# Editing a minibinder against a GNAT acetyltransferase

A proline on a loop is the landmark of this site on a GNAT-family acetyltransferase from Gammaproteobacteria. The rest of the surface includes strands bearing aromatic side chains and a scattering of charged residues.

Target sequence: MSRTTIITDWRTHKTDLSNIRTRVFIEEQAVPEADEWDEYDSDAIHFLVQESNVNAIGCARLLTESNPQGGYLYHIGRVAVLREFRAQGIGHQLMLFIINYCLSTAPDRKIYLHAQTTRRSFYEQLGFCARGSEFMDAGIPHITMWFEAGELQNG

Starting minibinder, 86 residues: MSPEELALRAVQEARNLEEAILALLKFLKRKYKGIQSLDNDRAFEAFKKYIRENPGVREVFEAYGSTEDELKKLFVKVYLRDIRRR

The two are predicted to dock like this:
């Protein structure tokens, strides 16, 4: 079986993207529906993991955000893999694809995410470092993490 | 009317300090969506910087007469509730 990550948008893959996010965040994690859907999806870059180019099994969202200190930031969010496909390295491969996209597209943009605290070690293995204190979002504790690839390459 | 003038009006029309903080933070997030990447201390510094650099806004916040500690406590409440999102 073959797994492919594609770059897409909300208009093209809204059904697949919203189905995955509904199953993972709303149904499984009990995120309130009003907190899951925001105004940023329509203009965001989205990523979709497909099995055999047919079955959508994972997704993520990438926002470009203006930085108060100047320039722009990449904000990765809504990272999800359907439950039956977890523990197979799919989330890790999806994140590598997104990181490579960010670095090849705008190598000077900093990359961050708000990780669920229980997923902190997953992102640390990818070169993200936590900064600051935990905070609650949608009833789930989070911590902000920044990509710092230079430390991993030097290690 | 410029986004900065609309923001000043919203801040001036606030009925209390919490509403003034929210009004300014909504403007700052619209201008700099990446403000939500910052921890509380750094976000508060960005918030204070805008106030210092914008006299009309500064006059409104000074009129409330809050200490920096009181301002920060209320800022953090609003920031975490309304601005910092996953």
């Amino acid at each position: 079986m073959s797994r492919t990550t594609i770059i897409t948008d909300w208009r093209t893959h809204k059904t697949d993207l919203s189905n995955i996010r509904t199953r993972v965040f709303i149904e499984e994690q009990a995120v309130p529906e009003a907190d899951e859907w925001d105004e940023y999806d329509s203009d965001a870059i989205h990523f979709l993991v497909q099995e055999s180019n047919v079955n959508a099994i994972g997704c993520a969202r990438l926002l470009t955000e203006s930085n108060p200190q100047g320039g722009y930031l990449y904000h990765i969010g809504r990272v999800a893999v359907l439950r039956e496909f977890r523990a197979q390295g799919i989330g890790h491969q999806l994140m590598l694809f997104i990181i490579n996209y960010c670095l090849s597209t705008a190598p000077d943009r900093k990359i961050y995410l708000h990780a669920q605290t229980t997923r902190r070690s997953f992102y640390e293995q990818l070169g993200f470092c936590a900064r600051g204190s935990e905070f609650m979002d949608a009833g789930i504790p989070h911590i902000t993490m920044w990509f710092e690839a230079g430390e991993l390459q030097n290690g | 009317m410029s986004p900065e003038e609309l923001a000043l009006r919203a801040v001036q029309e606030a009925r209390n300090l919490e509403e003034a903080i929210l009004a300014l933070l909504k403007f700052l997030k619209r201008k700099y969506k990446g403000i939500q990447s910052l921890d509380n201390d750094r976000a508060f510094e960005a918030f204070k910087k805008y106030i210092r650099e914008n006299p009309g806004v500064r006059e409104v916040f000074e009129a409330y007469g809050s200490t920096e500690d009181e301002l920060k406590k209320l800022f953090v409440k609003v920031y975490l509730r309304d601005i910092r999102r996953r």

Every structure and binding outcome described here was computed, not measured.

In the starting model, binder Y32 and I35 lay against that proline, target P68, while binder G34 made a main-chain hydrogen bond with target S66. At the binder's C-terminal end, L80 and R84 rested on target F135.

## Design 1: Y32L

Y32L made predicted binding far weaker. The binder's loop tyrosine had lain against target N67 and P68, and with leucine the binder could not be placed reliably. A short, branched side chain probably could not replace the ring's broad face. The starting design remained the incumbent.

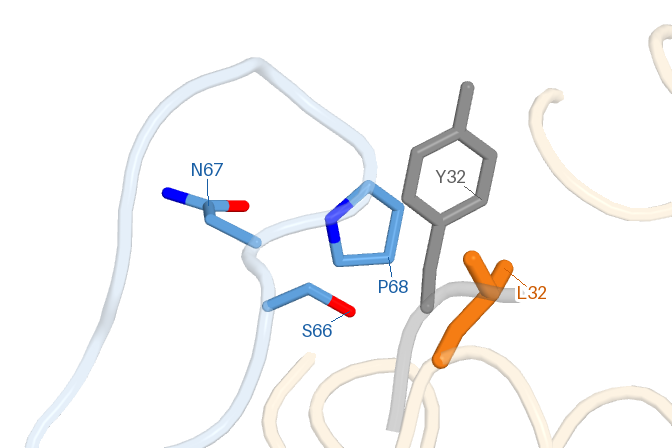
Y32L beside target S66, N67 and P68, with the old side chain gray, the new one orange and target residues blue. These views use one predicted model apiece and draw its polar contacts as dashes; the text follows the consensus of the predictions, so the two can differ.

## Design 2: S37G

The calculation favored S37G, which became the incumbent. Serine, in binder helix 3, had touched target Y112 and W146; glycine instead hydrogen-bonded to W146 through its backbone. Binder L38 gained contact with target P68 and Q69, and binder Y32 with target S66, although binder K31 lost its bond to S66. Removing the side chain may have let this segment settle closer.

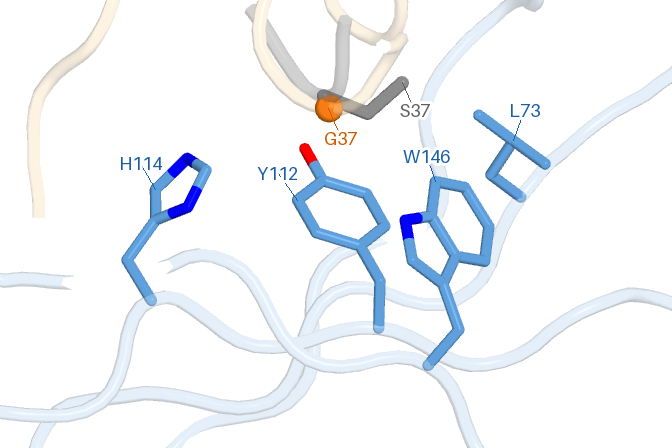
S37G with target L73, Y112, H114 and W146.

## Design 3: R84K

R84K was predicted to strengthen binding and was carried forward. At this position in the binder's terminal loop, both residues lay against target F135 and hydrogen-bonded to target T144, so the contacts did not explain the gain.

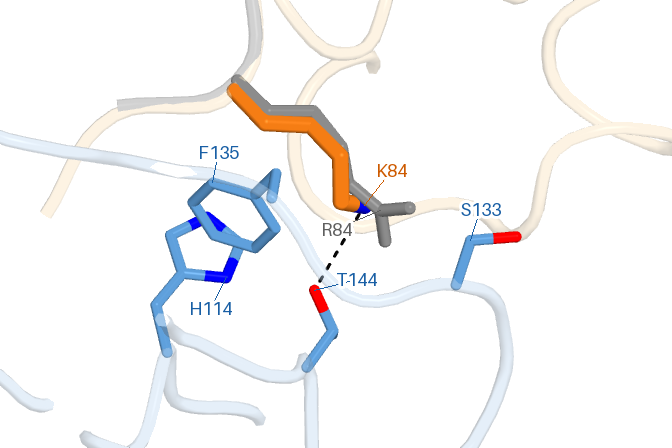
R84K near target H114, S133, F135 and T144.

## Design 4: R85K

Predicted binding was essentially unchanged by R85K, and the incumbent stayed. Lysine preserved the binder loop's backbone hydrogen bond to target H114 and added a salt bridge to target D137. An ion pair near a chain end may barely repay the cost of displacing water and ordering a side chain.

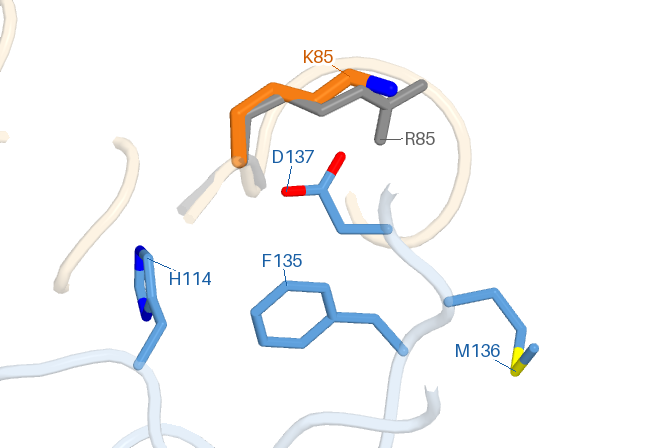
R85K alongside target H114, F135, M136 and D137.

## Design 5: R42E

With R42E, predicted binding was stronger, and the edit joined S37G/R84K in the incumbent. Arginine, in binder helix 4, had rested against target Q69, whereas glutamate formed a salt bridge with target R131. The charge reversal plausibly helped by presenting an acid to a basic part of the target.

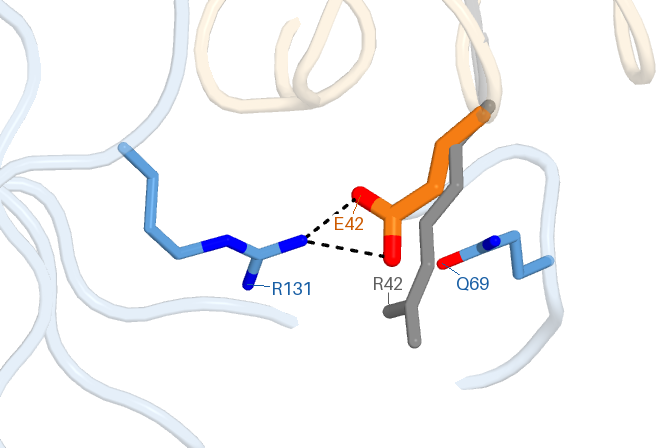
R42E with target Q69 and R131.

## Design 6: G37A

G37A was predicted to be harmless but offered no gain, so glycine stayed. Alanine exchanged the backbone hydrogen bond to target W146 for packing against target Y112 and W146, while binder L38 lost touch with target P68. These changes apparently balanced.

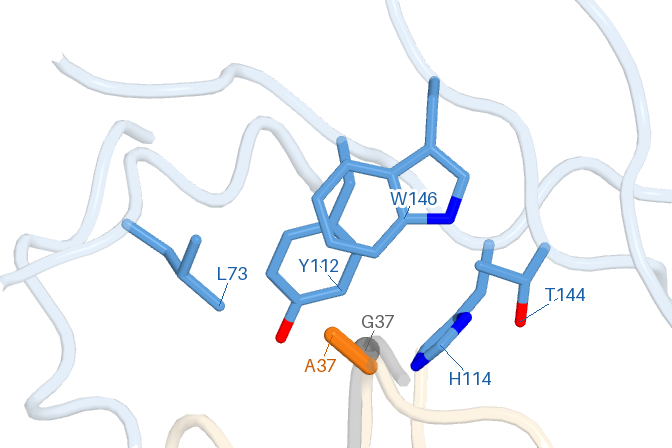
G37A among target L73, Y112, H114, T144 and W146.

## Design 7: K84W

The calculation strongly disfavored K84W. Tryptophan still met target F135 but lacked lysine's hydrogen bond to target T144. Binder L80 also left F135, and binder R86 lost its backbone bond to target R78. The bulky indole seemed to disturb the surrounding segment.

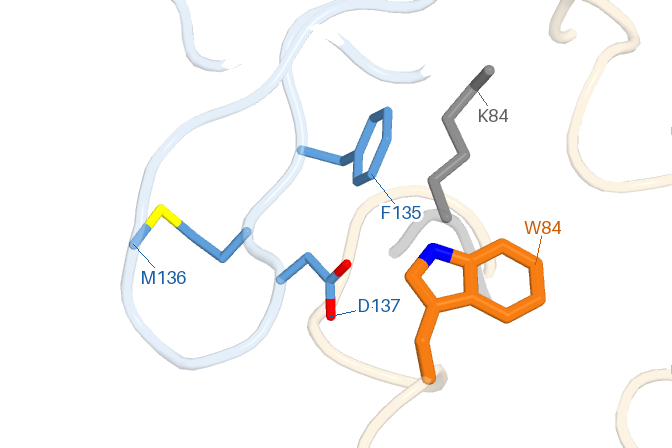
K84W near target F135, M136 and D137, with the old binder superposed on the new pose.

## Design 8: Y32F

Y32F left predicted binding about where it was and was not adopted. Phenylalanine covered target S66, N67 and P68 just as tyrosine had. Taken with the leucine result, this suggested that the aromatic ring mattered and the hydroxyl was dispensable.

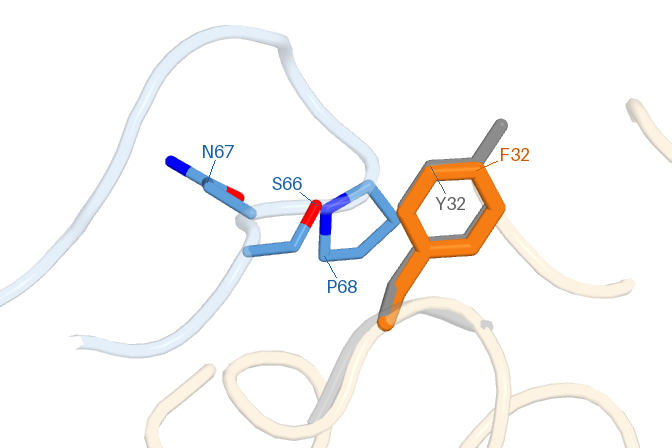
Y32F against target S66, N67 and P68.

## Design 9: K84F

Predicted binding was weaker with K84F. The ring contacted target H114 as well as F135, but could not hydrogen-bond to target T144. Binder L80 and R86 suffered the same losses as with tryptophan, and binder Q36 lost its bond to target E65. Aromatic packing appeared to be poor compensation.

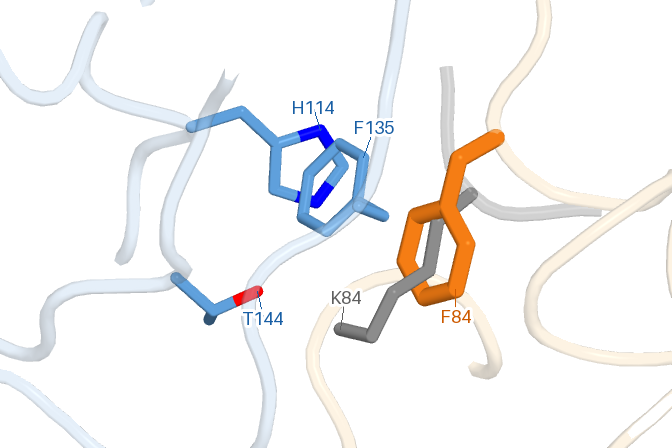
K84F with target H114, F135 and T144.

## Design 10: I35F

I35F was predicted to be harmful. Either side chain reached target P68 from binder helix 3, but with phenylalanine the neighboring binder Q36 lost its hydrogen bonds to target E65 and H114. Binder K31 regained its backbone bond to target S66, consistent with the larger ring shifting the helix.

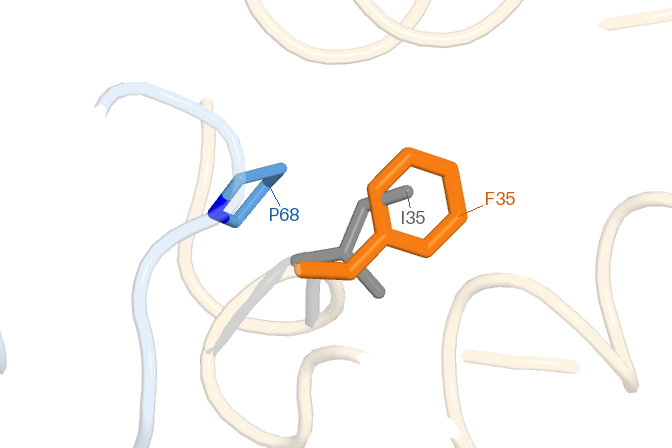
I35F beside target P68.

## Design 11: L38K

L38K was predicted to weaken binding severely. The binder's loop leucine had nestled against target P68 and Q69, and the lysine variant yielded no trustworthy binding geometry. A likely cause was the cost of putting a charge into a largely nonpolar contact.

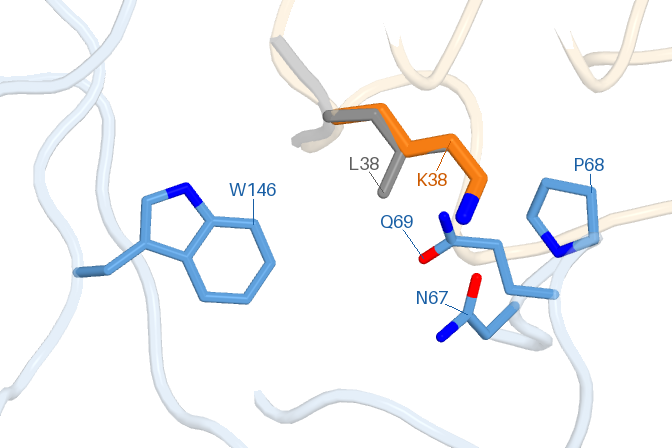
L38K superposed on the earlier design's pose, with target N67, P68, Q69 and W146.

## Design 12: G34E

G34E was heavily disfavored by the calculation. Glycine, in binder helix 3, had bonded main chain to main chain with target S66; with glutamate, no dependable complex emerged. Such a close approach may leave no room for a side chain, though this edit did not separate size from charge.

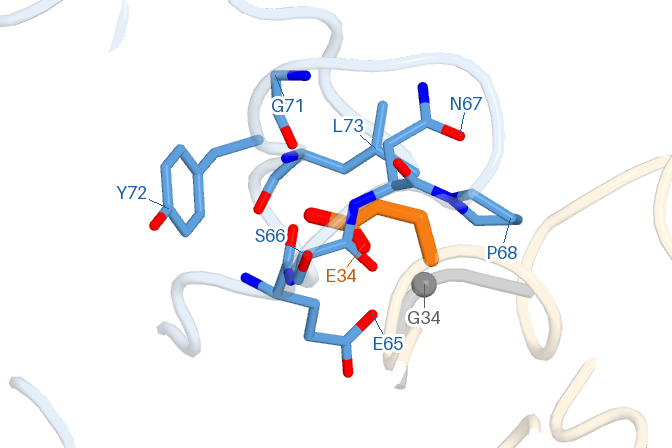
G34E overlaid on the earlier design's pose, near target E65, S66, N67, P68 and L73.

## Design 13: K84R

Restoring arginine with K84R weakened predicted binding. It retained the contacts with target F135 and T144 and even added a hydrogen bond to the backbone of target S133. The contacts again offered no explanation, but the preference for lysine agreed with design 3.

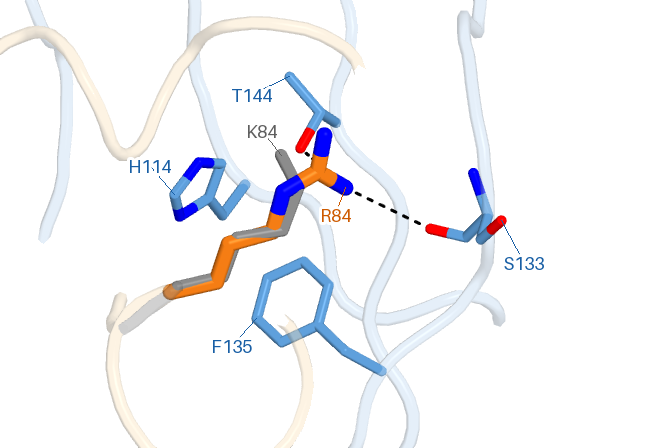
K84R with target H114, S133, F135 and T144.

## Design 14: K84D

Predicted binding was much weaker after K84D. Aspartate gave up lysine's contacts with target F135 and T144 and sat near the similarly charged target D38. Binder I83 and R85 picked up packing against F135, while binder R86 lost its hold on target D137, which R85 now leaned on. A short acid probably lacked both the reach and the charge suited to this position.

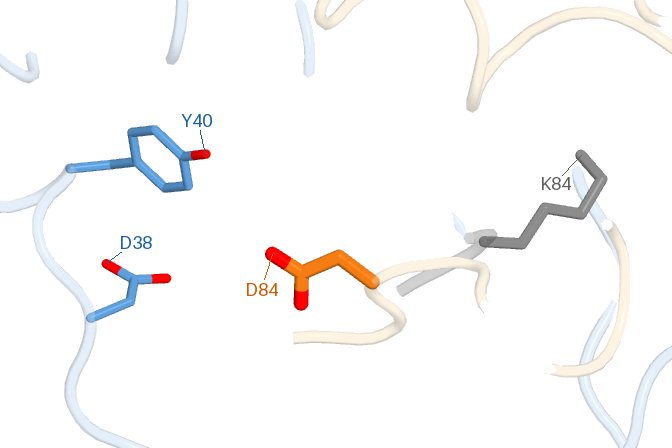
K84D near target D38 and Y40, with the old binder superposed on the new pose.

## Design 15: R85N

The calculation was indifferent to R85N, and arginine stayed. In this incumbent, binder R85 only grazed the target around H114, F135 and D137, and asparagine merely brushed F135 and D137. As the lysine variant had also suggested, this side chain seemed to contribute little.

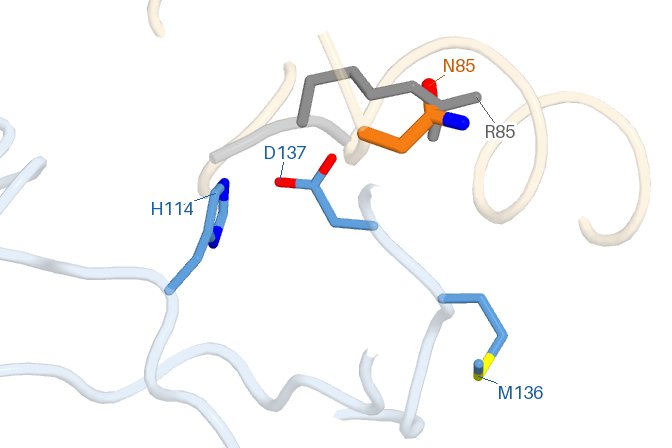
R85N beside target H114, M136 and D137.

## Design 16: I35Y

I35Y was disfavored by the calculation. Tyrosine kept isoleucine's contact with target P68, but repeated the pattern seen with phenylalanine: binder K31 bonded to target S66, and binder Q36 lost its bonds to target E65 and H114. Binder A46 also came away from P68. An aromatic ring here was probably too large.

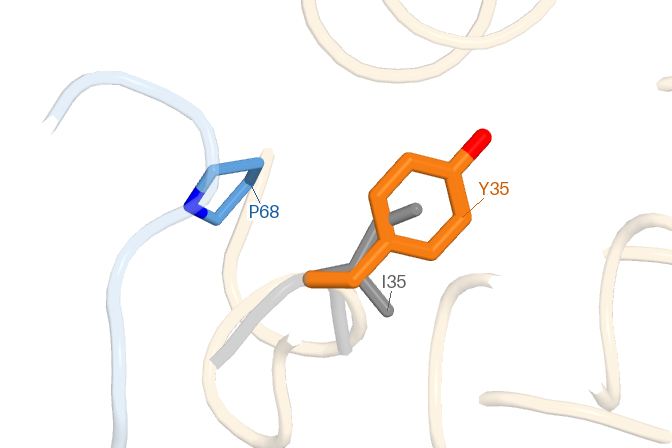
I35Y against target P68.

## Design 17: Q36R

Q36R was predicted to be neutral and was not kept. In binder helix 3, arginine turned glutamine's hydrogen bond with target E65 into a salt bridge, added a bond to target H75 and preserved the backbone bond to target H114. Binder K84 gained a backbone bond to H114 and binder R85 a salt bridge to target D35, while binder R86 lost its backbone bond to target R78. The extra polar contacts brought no net predicted benefit, perhaps because of desolvation costs.

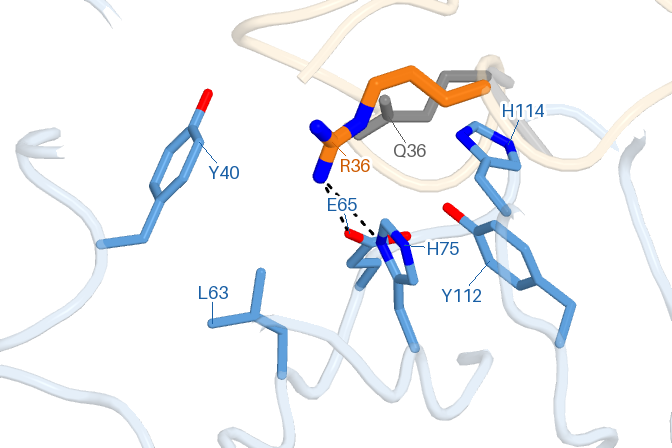
Q36R among target Y40, L63, E65, H75, Y112 and H114.

## The final design: S37G/R42E/R84K

The best design overall was design 5, carrying S37G/R42E/R84K. Its predicted binding was far stronger than the start's, and its interface was modelled with confidence.

Final sequence: MSPEELALRAVQEARNLEEAILALLKFLKRKYKGIQGLDNDEAFEAFKKYIRENPGVREVFEAYGSTEDELKKLFVKVYLRDIKRR

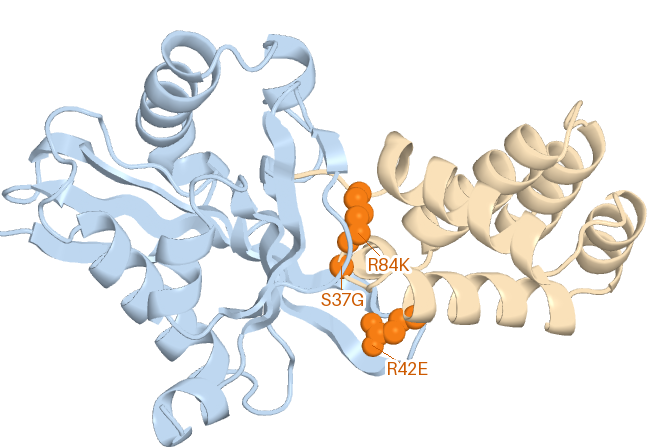
The final complex, with the target pale blue, the binder pale orange and the side chains changed by S37G/R42E/R84K as orange spheres.

The predictions favored a binder that fitted closely around target P68 and its neighbors. On the binder, that meant tyrosine or phenylalanine at 32, glycine at 34, isoleucine at 35 and leucine at 38. Glutamine and arginine served about equally at 36, opposite target E65, and glycine or alanine suited 37, against target W146. Glutamate was preferred to arginine at 42, where it joined binder D39 in pairing with target R131.

Around target F135 and T144, lysine was the best residue tried at binder position 84, offering an aliphatic stem and a hydrogen-bonding tip. Binder L80 and R86 made supporting contacts but were never varied, while position 85 tolerated both substitutions tried.

The predictions argued against leucine at 32, glutamate at 34, aromatic rings at 35, serine at 37, lysine at 38, and an aromatic, acidic or arginine side chain at 84.